Redesigning a nanobody against a HigA antitoxin

The target was a HigA family addiction module antitoxin from Bilophila.

Target sequence: MRVRTHPGEILLKEFLKPMYITPHALAIALGVPATSIADIVHQRRAATADTAAQLSRYFGTKPDFWLNLQSAHDISAAERDKAAEL

Starting nanobody, numbered sequentially along the chain: QVKLEESGGGSVQTGGSLRLTCAASGRTISTLLMGWFRQAPGKEREFVSGINWNGIPLGYADSVKGRFTISRDNAKNTVDLQMNSLKPEDTAIYYCAAWPASVSPARIEDSGYWGQGTQVTVSS

Folding the sequences together gives this model.
Amino acid sequence: MRVRTHPGEILLKEFLKPMYITPHALAIALGVPATSIADIVHQRRAATADTAAQLSRYFGTKPDFWLNLQSAHDISAAERDKAAEL
Amino acid sequence: QVKLEESGGGSVQTGGSLRLTCAASGRTISTLLMGWFRQAPGKEREFVSGINWNGIPLGYADSVKGRFTISRDNAKNTVDLQMNSLKPEDTAIYYCAAWPASVSPARIEDSGYWGQGTQVTVSS
Repeated sequence: MRVRTHPGEILLKEFLKPMYITPHALAIALGVPATSIADIVHQRRAATADTAAQLSRYFGTKPDFWLNLQSAHDISAAERDKAAEL
Repeated sequence: QVKLEESGGGSVQTGGSLRLTCAASGRTISTLLMGWFRQAPGKEREFVSGINWNGIPLGYADSVKGRFTISRDNAKNTVDLQMNSLKPEDTAIYYCAAWPASVSPARIEDSGYWGQGTQVTVSS
């Protein structure tokens, strides 16, 4: 089973880069710590419900868009880890 | 469902200014990401600037930073692009675009709403 794409990759490649937004500039616009967005983009941190809501409001996506991506990633990673235990 | 019409294009000398307006009808754009793209002769359409539904600019192409300003007026259902210090390389057809909800900015060509474009010509 393939691990589904982390929301940080979608954020970087499909939102930030096409619109010339740096992770740092986004963090300032959202009022969050500078490392929060950078860590999500580099896939070191999950998009929490609070951050996901802020991203949805800022970009105008559906309220659950970012959390659905995060859940799909997390479930697929867990399923791959379980398969490796066999 | 949404119709976008650009206006304000025309010819101007290097160093001049123009203000483009995108008027929307058919539905309000108050919940949509909006933006401007441009296409110069023989080139692919490129992103110029975007603005979120709260009126906060999302970004500017490097080639226009500091010279162009995007804004929106949700009461008038419009988005504007103020273009200052114009250069010949800004010559292009300028298109207004809207991103539907749940469509990423990278998918605008396939899934976005587009205006018909307005010509901007900057002479030496």

Nothing here was measured: every structure and every effect on binding is a computed prediction.

The first trial, G59S+A106H, gave a poorer predicted binder than the start. The nanobody's Gly59, in CDR2, had grazed the target's Met19 and Ile21, while Ala106, in CDR3, had rested against the target's Glu14 and formed a backbone-to-backbone hydrogen bond with it. The variant could not be placed reliably on the target. Both swaps added bulk close to the surface, so either may have crowded it.

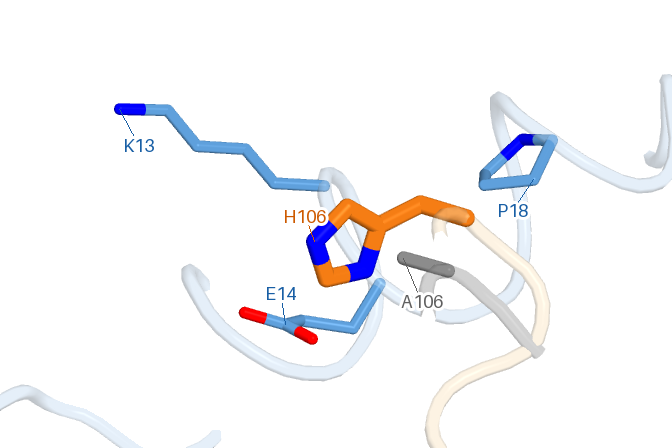
A106H near the target's Lys13, Glu14 and Pro18, with the old side chain in gray, the new one in orange and target residues in blue. In every panel, a dashed line is a polar contact in that particular model; a bond that most other predictions lack is treated as absent in the text.

L33T+S102F+S104D+P105F was also a poorer predicted binder, with no dependable pose. In CDR1, Leu33 had leaned on the target's Phe59. In CDR3, Ser102 had lacked a steady partner, Ser104 had hydrogen-bonded to the target's Glu14 and touched Phe15, and Pro105 had sat against Phe15 and Met19. An acid beside Glu14 and bulky rings in the loop were both plausible problems, but the trial could not separate them.

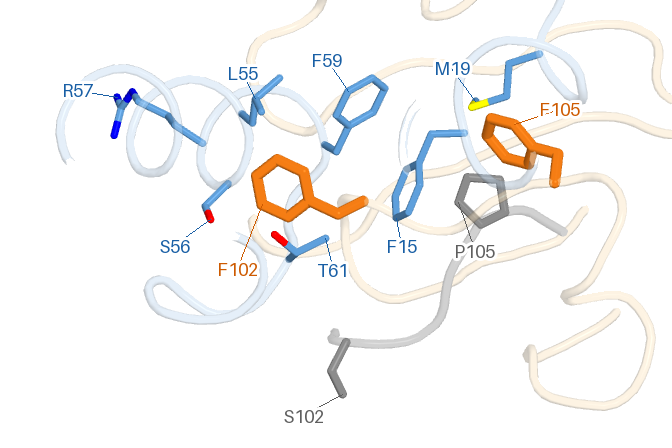
S102F and P105F, overlaid on the earlier design's pose, near the target's Phe15, Met19, Phe59 and Thr61.

With I29F+A101G, the nanobody became a better predicted binder, and this was the new running best. Position 29, in CDR1, made no lasting contact before or after. In CDR3, Ala101 had just reached the target's Gly60, whereas Gly101 lightly touched Phe59, Gly60 and Thr61. Dropping the methyl group may have let the loop settle closer, though Phe29 could have contributed indirectly.

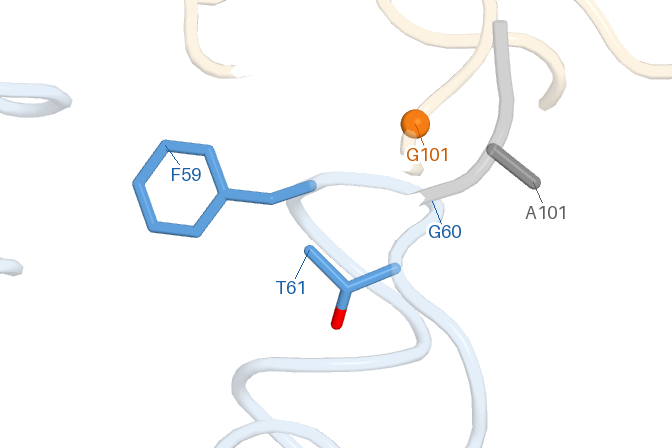
A101G beside the target's Phe59, Gly60 and Thr61.

L33D, made alone, produced a better predicted binder again and was kept. Leu33 had packed against the target's Phe59, while the shorter Asp33 only brushed Phe59 and Gly60. These contacts do not explain the gain, but they suggest that a hydrophobic side chain was not needed here.

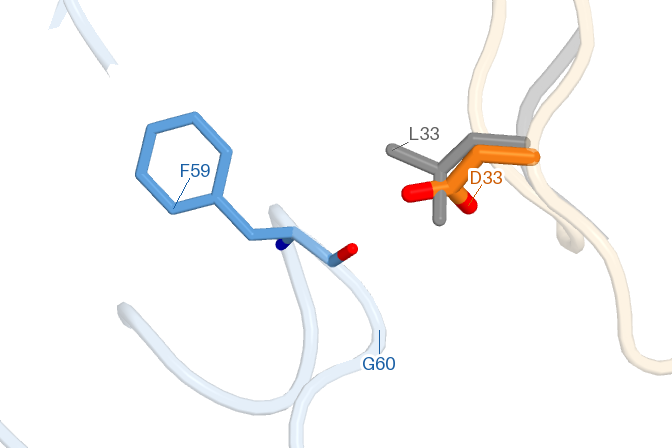
L33D next to the target's Phe59 and Gly60.

The single swap S104D made a far poorer predicted binder. The nanobody's Ser104 had nestled against the target's Glu14 and hydrogen-bonded to it, and with aspartate there the complex had no reliable arrangement. A serine hydroxyl can donate a hydrogen bond to a carboxylate. Aspartate normally cannot, and its negative charge probably repelled the glutamate as well.

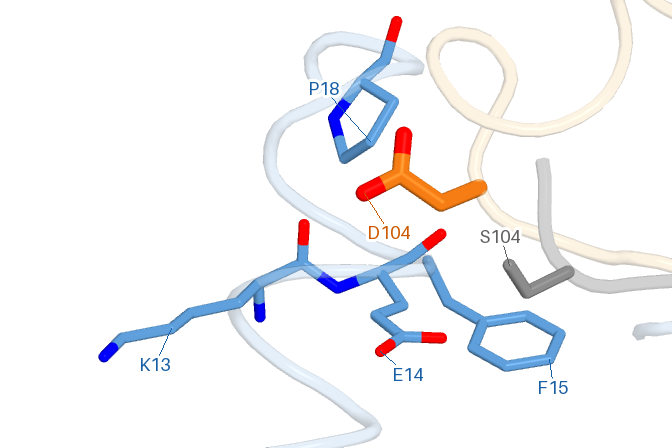
S104D, overlaid on the earlier design's pose, near the target's Lys13, Glu14, Phe15 and Pro18.

Next came S102E+E109G, a better predicted binder that took over as the running best. The nanobody's Ser102 had only skimmed the target's Gly60 and Thr61. Glu102 lay against Thr61 and Phe65 and hydrogen-bonded to the backbone of Lys62, which suits a side chain with a carbon stem and a polar tip. Position 109, also in CDR3, had no steady contact in either form, though its share of the gain was not isolated. Elsewhere, the nanobody's Ala106 gained packing on the target's Pro18 but lost its backbone bond to Glu14. Its Leu58 also stopped packing against the target's Phe59, as did its Pro105 against Phe15.

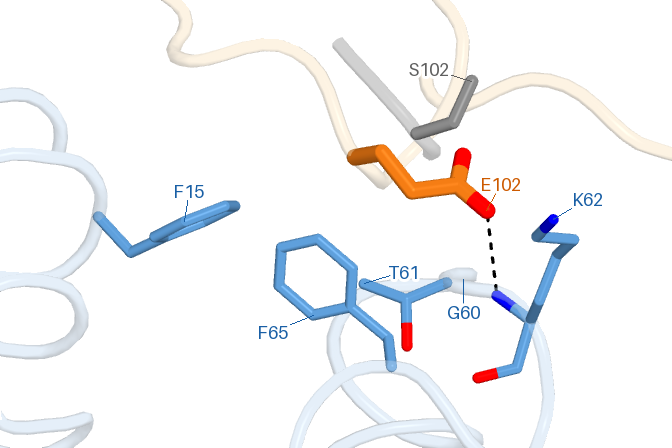
S102E among the target's Phe15, Gly60, Thr61, Lys62 and Phe65.

N52W+G101V+E102P+P105D was a much poorer predicted binder, and no convincing pose emerged. The swaps removed Asn52 of CDR2, which had hydrogen-bonded to the backbone of the target's Tyr58, along with Glu102 and its hold around Thr61. They also put a branched side chain where Gly101 approached the target and a charge where Pro105 had rested on Met19. Any of these could have been costly.

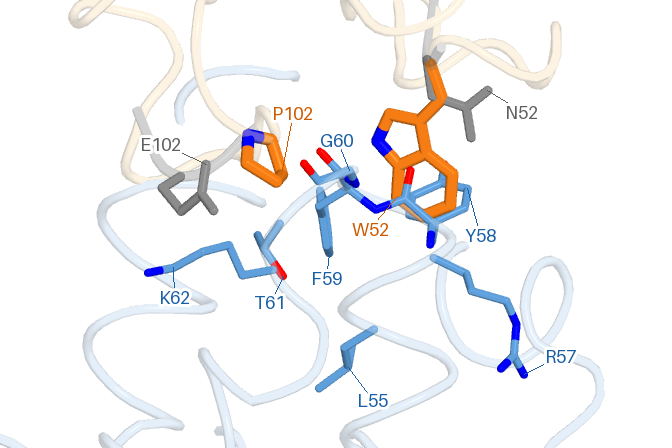
E102P and N52W, overlaid on the earlier design's pose, near the target's Tyr58, Phe59, Thr61 and Lys62.

P57S+E102T likewise gave a far poorer predicted binder that could not be docked with confidence. The backbone of Pro57, in CDR2, had hydrogen-bonded to the target's Tyr58. Serine has the backbone atoms to do the same, but lacks the ring that may have held them in position. Threonine at 102, meanwhile, may have been a bad fit where glutamate had met the target's Thr61, Lys62 and Phe65.

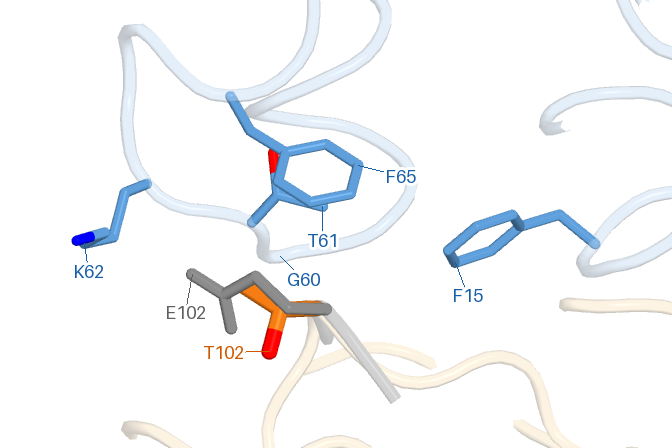
E102T, overlaid on the earlier design's pose, near the target's Thr61, Lys62 and Phe65.

The trial of N52P+I56V+E102Y+R107I also ended in a far poorer predicted binder without a settled pose. In CDR2, proline removed the amide of Asn52 that had bonded to the target's Tyr58 backbone, and valine shortened Ile56, which had only grazed that tyrosine. In CDR3, a bulky ring replaced Glu102, and isoleucine could not make the salt bridge that Arg107 had formed with the target's Glu14. With so much changed, no single swap could be blamed.

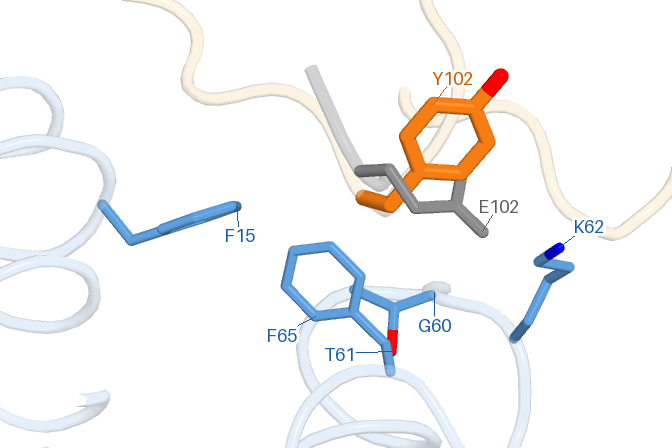
E102Y, overlaid on the earlier design's pose, near the target's Phe15, Thr61, Lys62 and Phe65.

T31D+E102S was about as good a predicted binder as the running best, which stayed in place. Position 31, in CDR1, had no steady partner with either residue. Ser102 kept the packing against the target's Thr61 and Phe65 but lost the hydrogen bond to the Lys62 backbone. Unless Asp31 compensated, that bond was worth little, and a small polar residue could serve at 102.

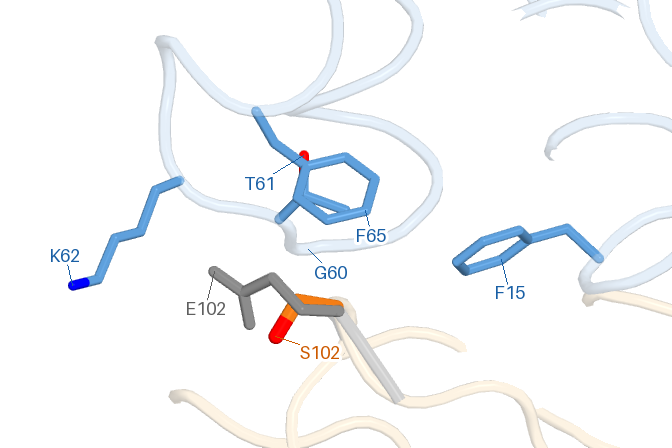
E102S beside the target's Thr61, Lys62 and Phe65.

P57L+E102L yielded a much poorer predicted binder, with no trustworthy placement. Again the nanobody lost both the proline whose backbone had bonded to the target's Tyr58 and the glutamate that had lain on Thr61 and Phe65. Since serine had been tolerated at 102, suspicion fell partly on losing Pro57, although leucine may itself have been too bulky at 102.

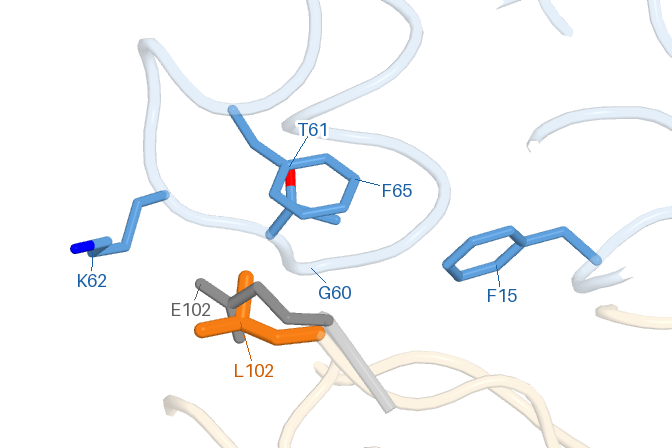
E102L, overlaid on the earlier design's pose, near the target's Thr61, Lys62 and Phe65.

G101S+S104M was a far poorer predicted binder too, and its pose was uncertain. The nanobody's Gly101 had lightly touched the target's Phe15, Phe59, Gly60 and Thr61, perhaps leaving little room for a side chain. Ser104 had hydrogen-bonded to both the backbone and the side chain of the target's Glu14. Methionine is longer and has no hydroxyl, so either swap could have unseated CDR3.

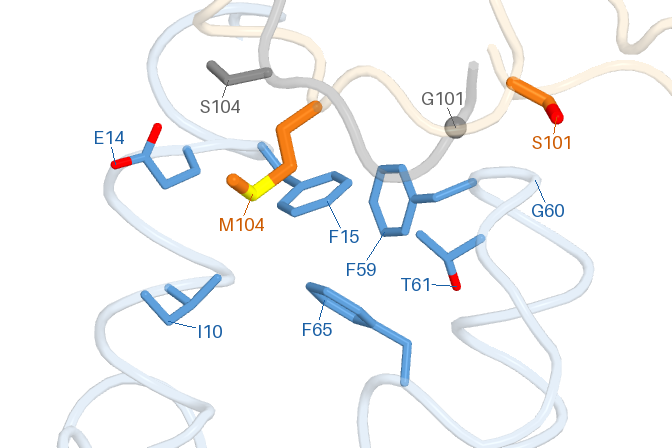
S104M and G101S near the target's Glu14, Phe15, Phe59, Gly60 and Thr61.

T31D+D33N+W53S+I56L gave a better predicted binder and became the running best. Where Asp33 had merely brushed the target, Asn33 hydrogen-bonded to the backbone of Phe59, plausibly because an amide can donate to a carbonyl and a carboxylate cannot. The nanobody's Leu56 packed against the target's Tyr58, which Ile56 had barely reached. Replacing Trp53 in CDR2 gave up a hydrogen bond to the target's Arg57 backbone, and neither Ser53 nor Asp31 found a steady partner. Ser104 lost its bond to the Glu14 side chain but kept the one to its backbone. The new contacts at 33 and 56 may have outweighed the losses, though neither was tested alone.

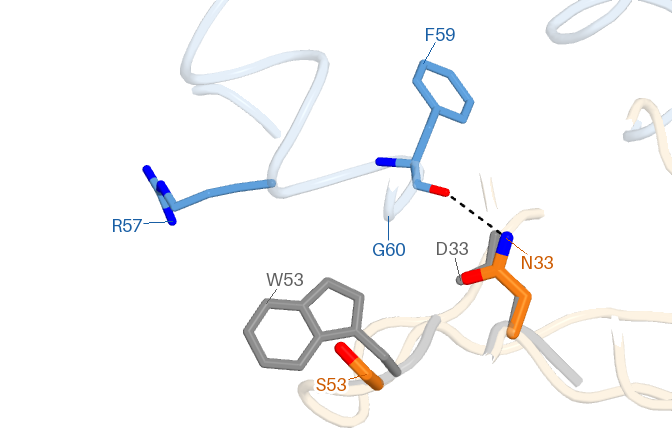
D33N and W53S near the target's Arg57, Phe59 and Gly60.

With P57G+G101V+V103A+S104E, the result was a far poorer predicted binder lacking a credible pose. Glycine probably loosened CDR2 where Pro57 had bonded to the target's Tyr58. In CDR3, valine added bulk at the closely approaching Gly101, alanine trimmed Val103 where it had grazed the target's Phe15, and glutamate put an acid beside Glu14. That last swap echoed S104D, although the others may have mattered too.

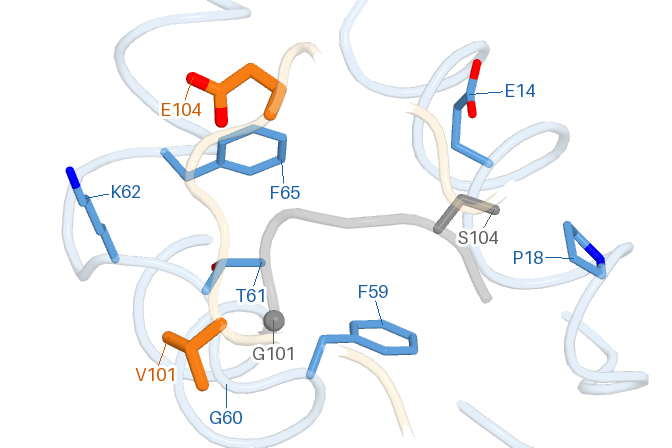
G101V and S104E near the target's Glu14, Pro18, Phe59, Gly60 and Thr61.

G101A+R107Y made a poorer predicted binder. The nanobody's Ala101 packed against the target's Gly60 and Thr61, where glycine had touched only lightly. Tyr107 found no lasting contact to replace the salt bridge to Glu14, and Pro57 lost its backbone bond to the target's Tyr58. The restored methyl group may have nudged the nanobody out of position, but the swap at 107 was an equally possible cause.

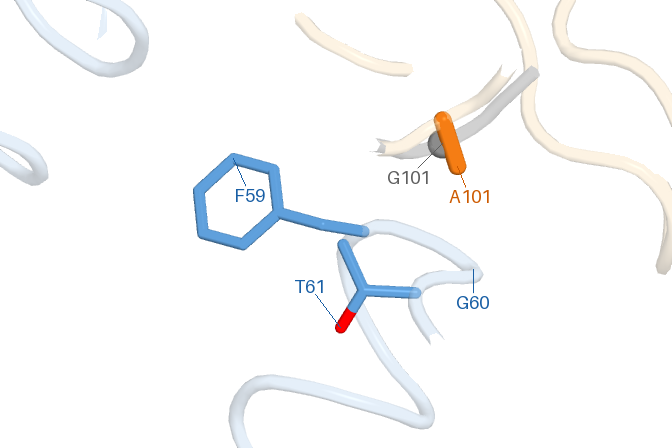
G101A against the target's Phe59, Gly60 and Thr61.

R107I on its own was neither an appreciably better nor a poorer predicted binder, and the running best kept its arginine. Ile107 made no steady contact, so the salt bridge to the target's Glu14 vanished at little apparent cost. This pointed toward Ala101 as the trouble in the previous trial, although tyrosine need not behave like isoleucine.

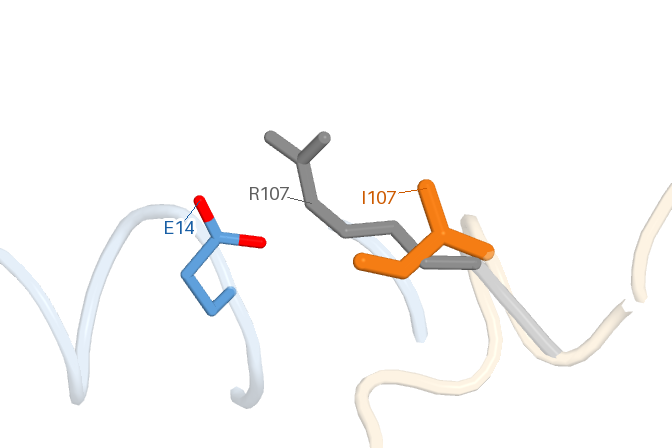
R107I near the target's Glu14.

The best design overall was the one made by T31D+D33N+W53S+I56L. Relative to the start it carried I29F+T31D+L33N+W53S+I56L+A101G+S102E+E109G, and it was a far better predicted binder with a confidently modelled interface.

Final sequence: QVKLEESGGGSVQTGGSLRLTCAASGRTFSDLNMGWFRQAPGKEREFVSGINSNGLPLGYADSVKGRFTISRDNAKNTVDLQMNSLKPEDTAIYYCAAWPGEVSPARIGDSGYWGQGTQVTVSS

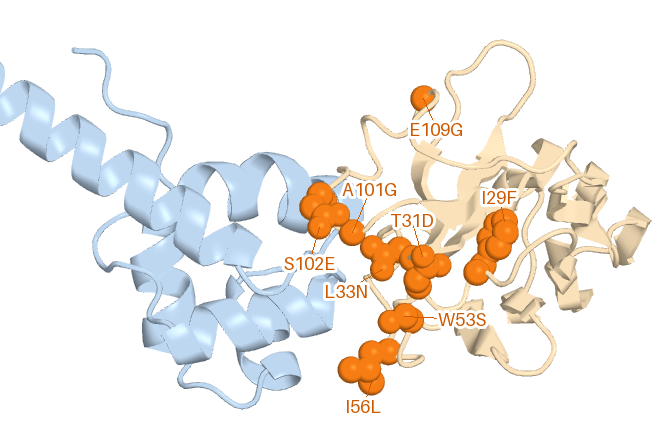
The final complex, with the target in pale blue, the nanobody in pale orange and the side chains that differ from the start as orange spheres.

For this target, the predictions favor a mix of backbone hydrogen bonds and hydrophobic packing. Around the target's Tyr58 and Phe59, they favor amides at nanobody positions 33 and 52 to bond to the backbone, leucines at 56 and 58 to pack on the tyrosine, and proline at 57, though that was never changed alone. The target's Met19 is covered by the nanobody's Phe47, Leu58 and Pro105, and its Tyr20 by the framework residues Phe47, Ala61 and Asp62, with Lys65 bonding to its backbone.

In CDR3, the predictions favor glycine at 101, glutamate or serine at 102 against the target's Thr61 and Phe65, serine at 104 against Glu14, and alanine at 106 against Pro18. The salt bridge from Arg107 appears optional. The clearest thing to avoid is an acid at 104. Added bulk at 101 and ring-bearing or branched side chains at 102 also look unfavorable, though that evidence comes only from combined swaps.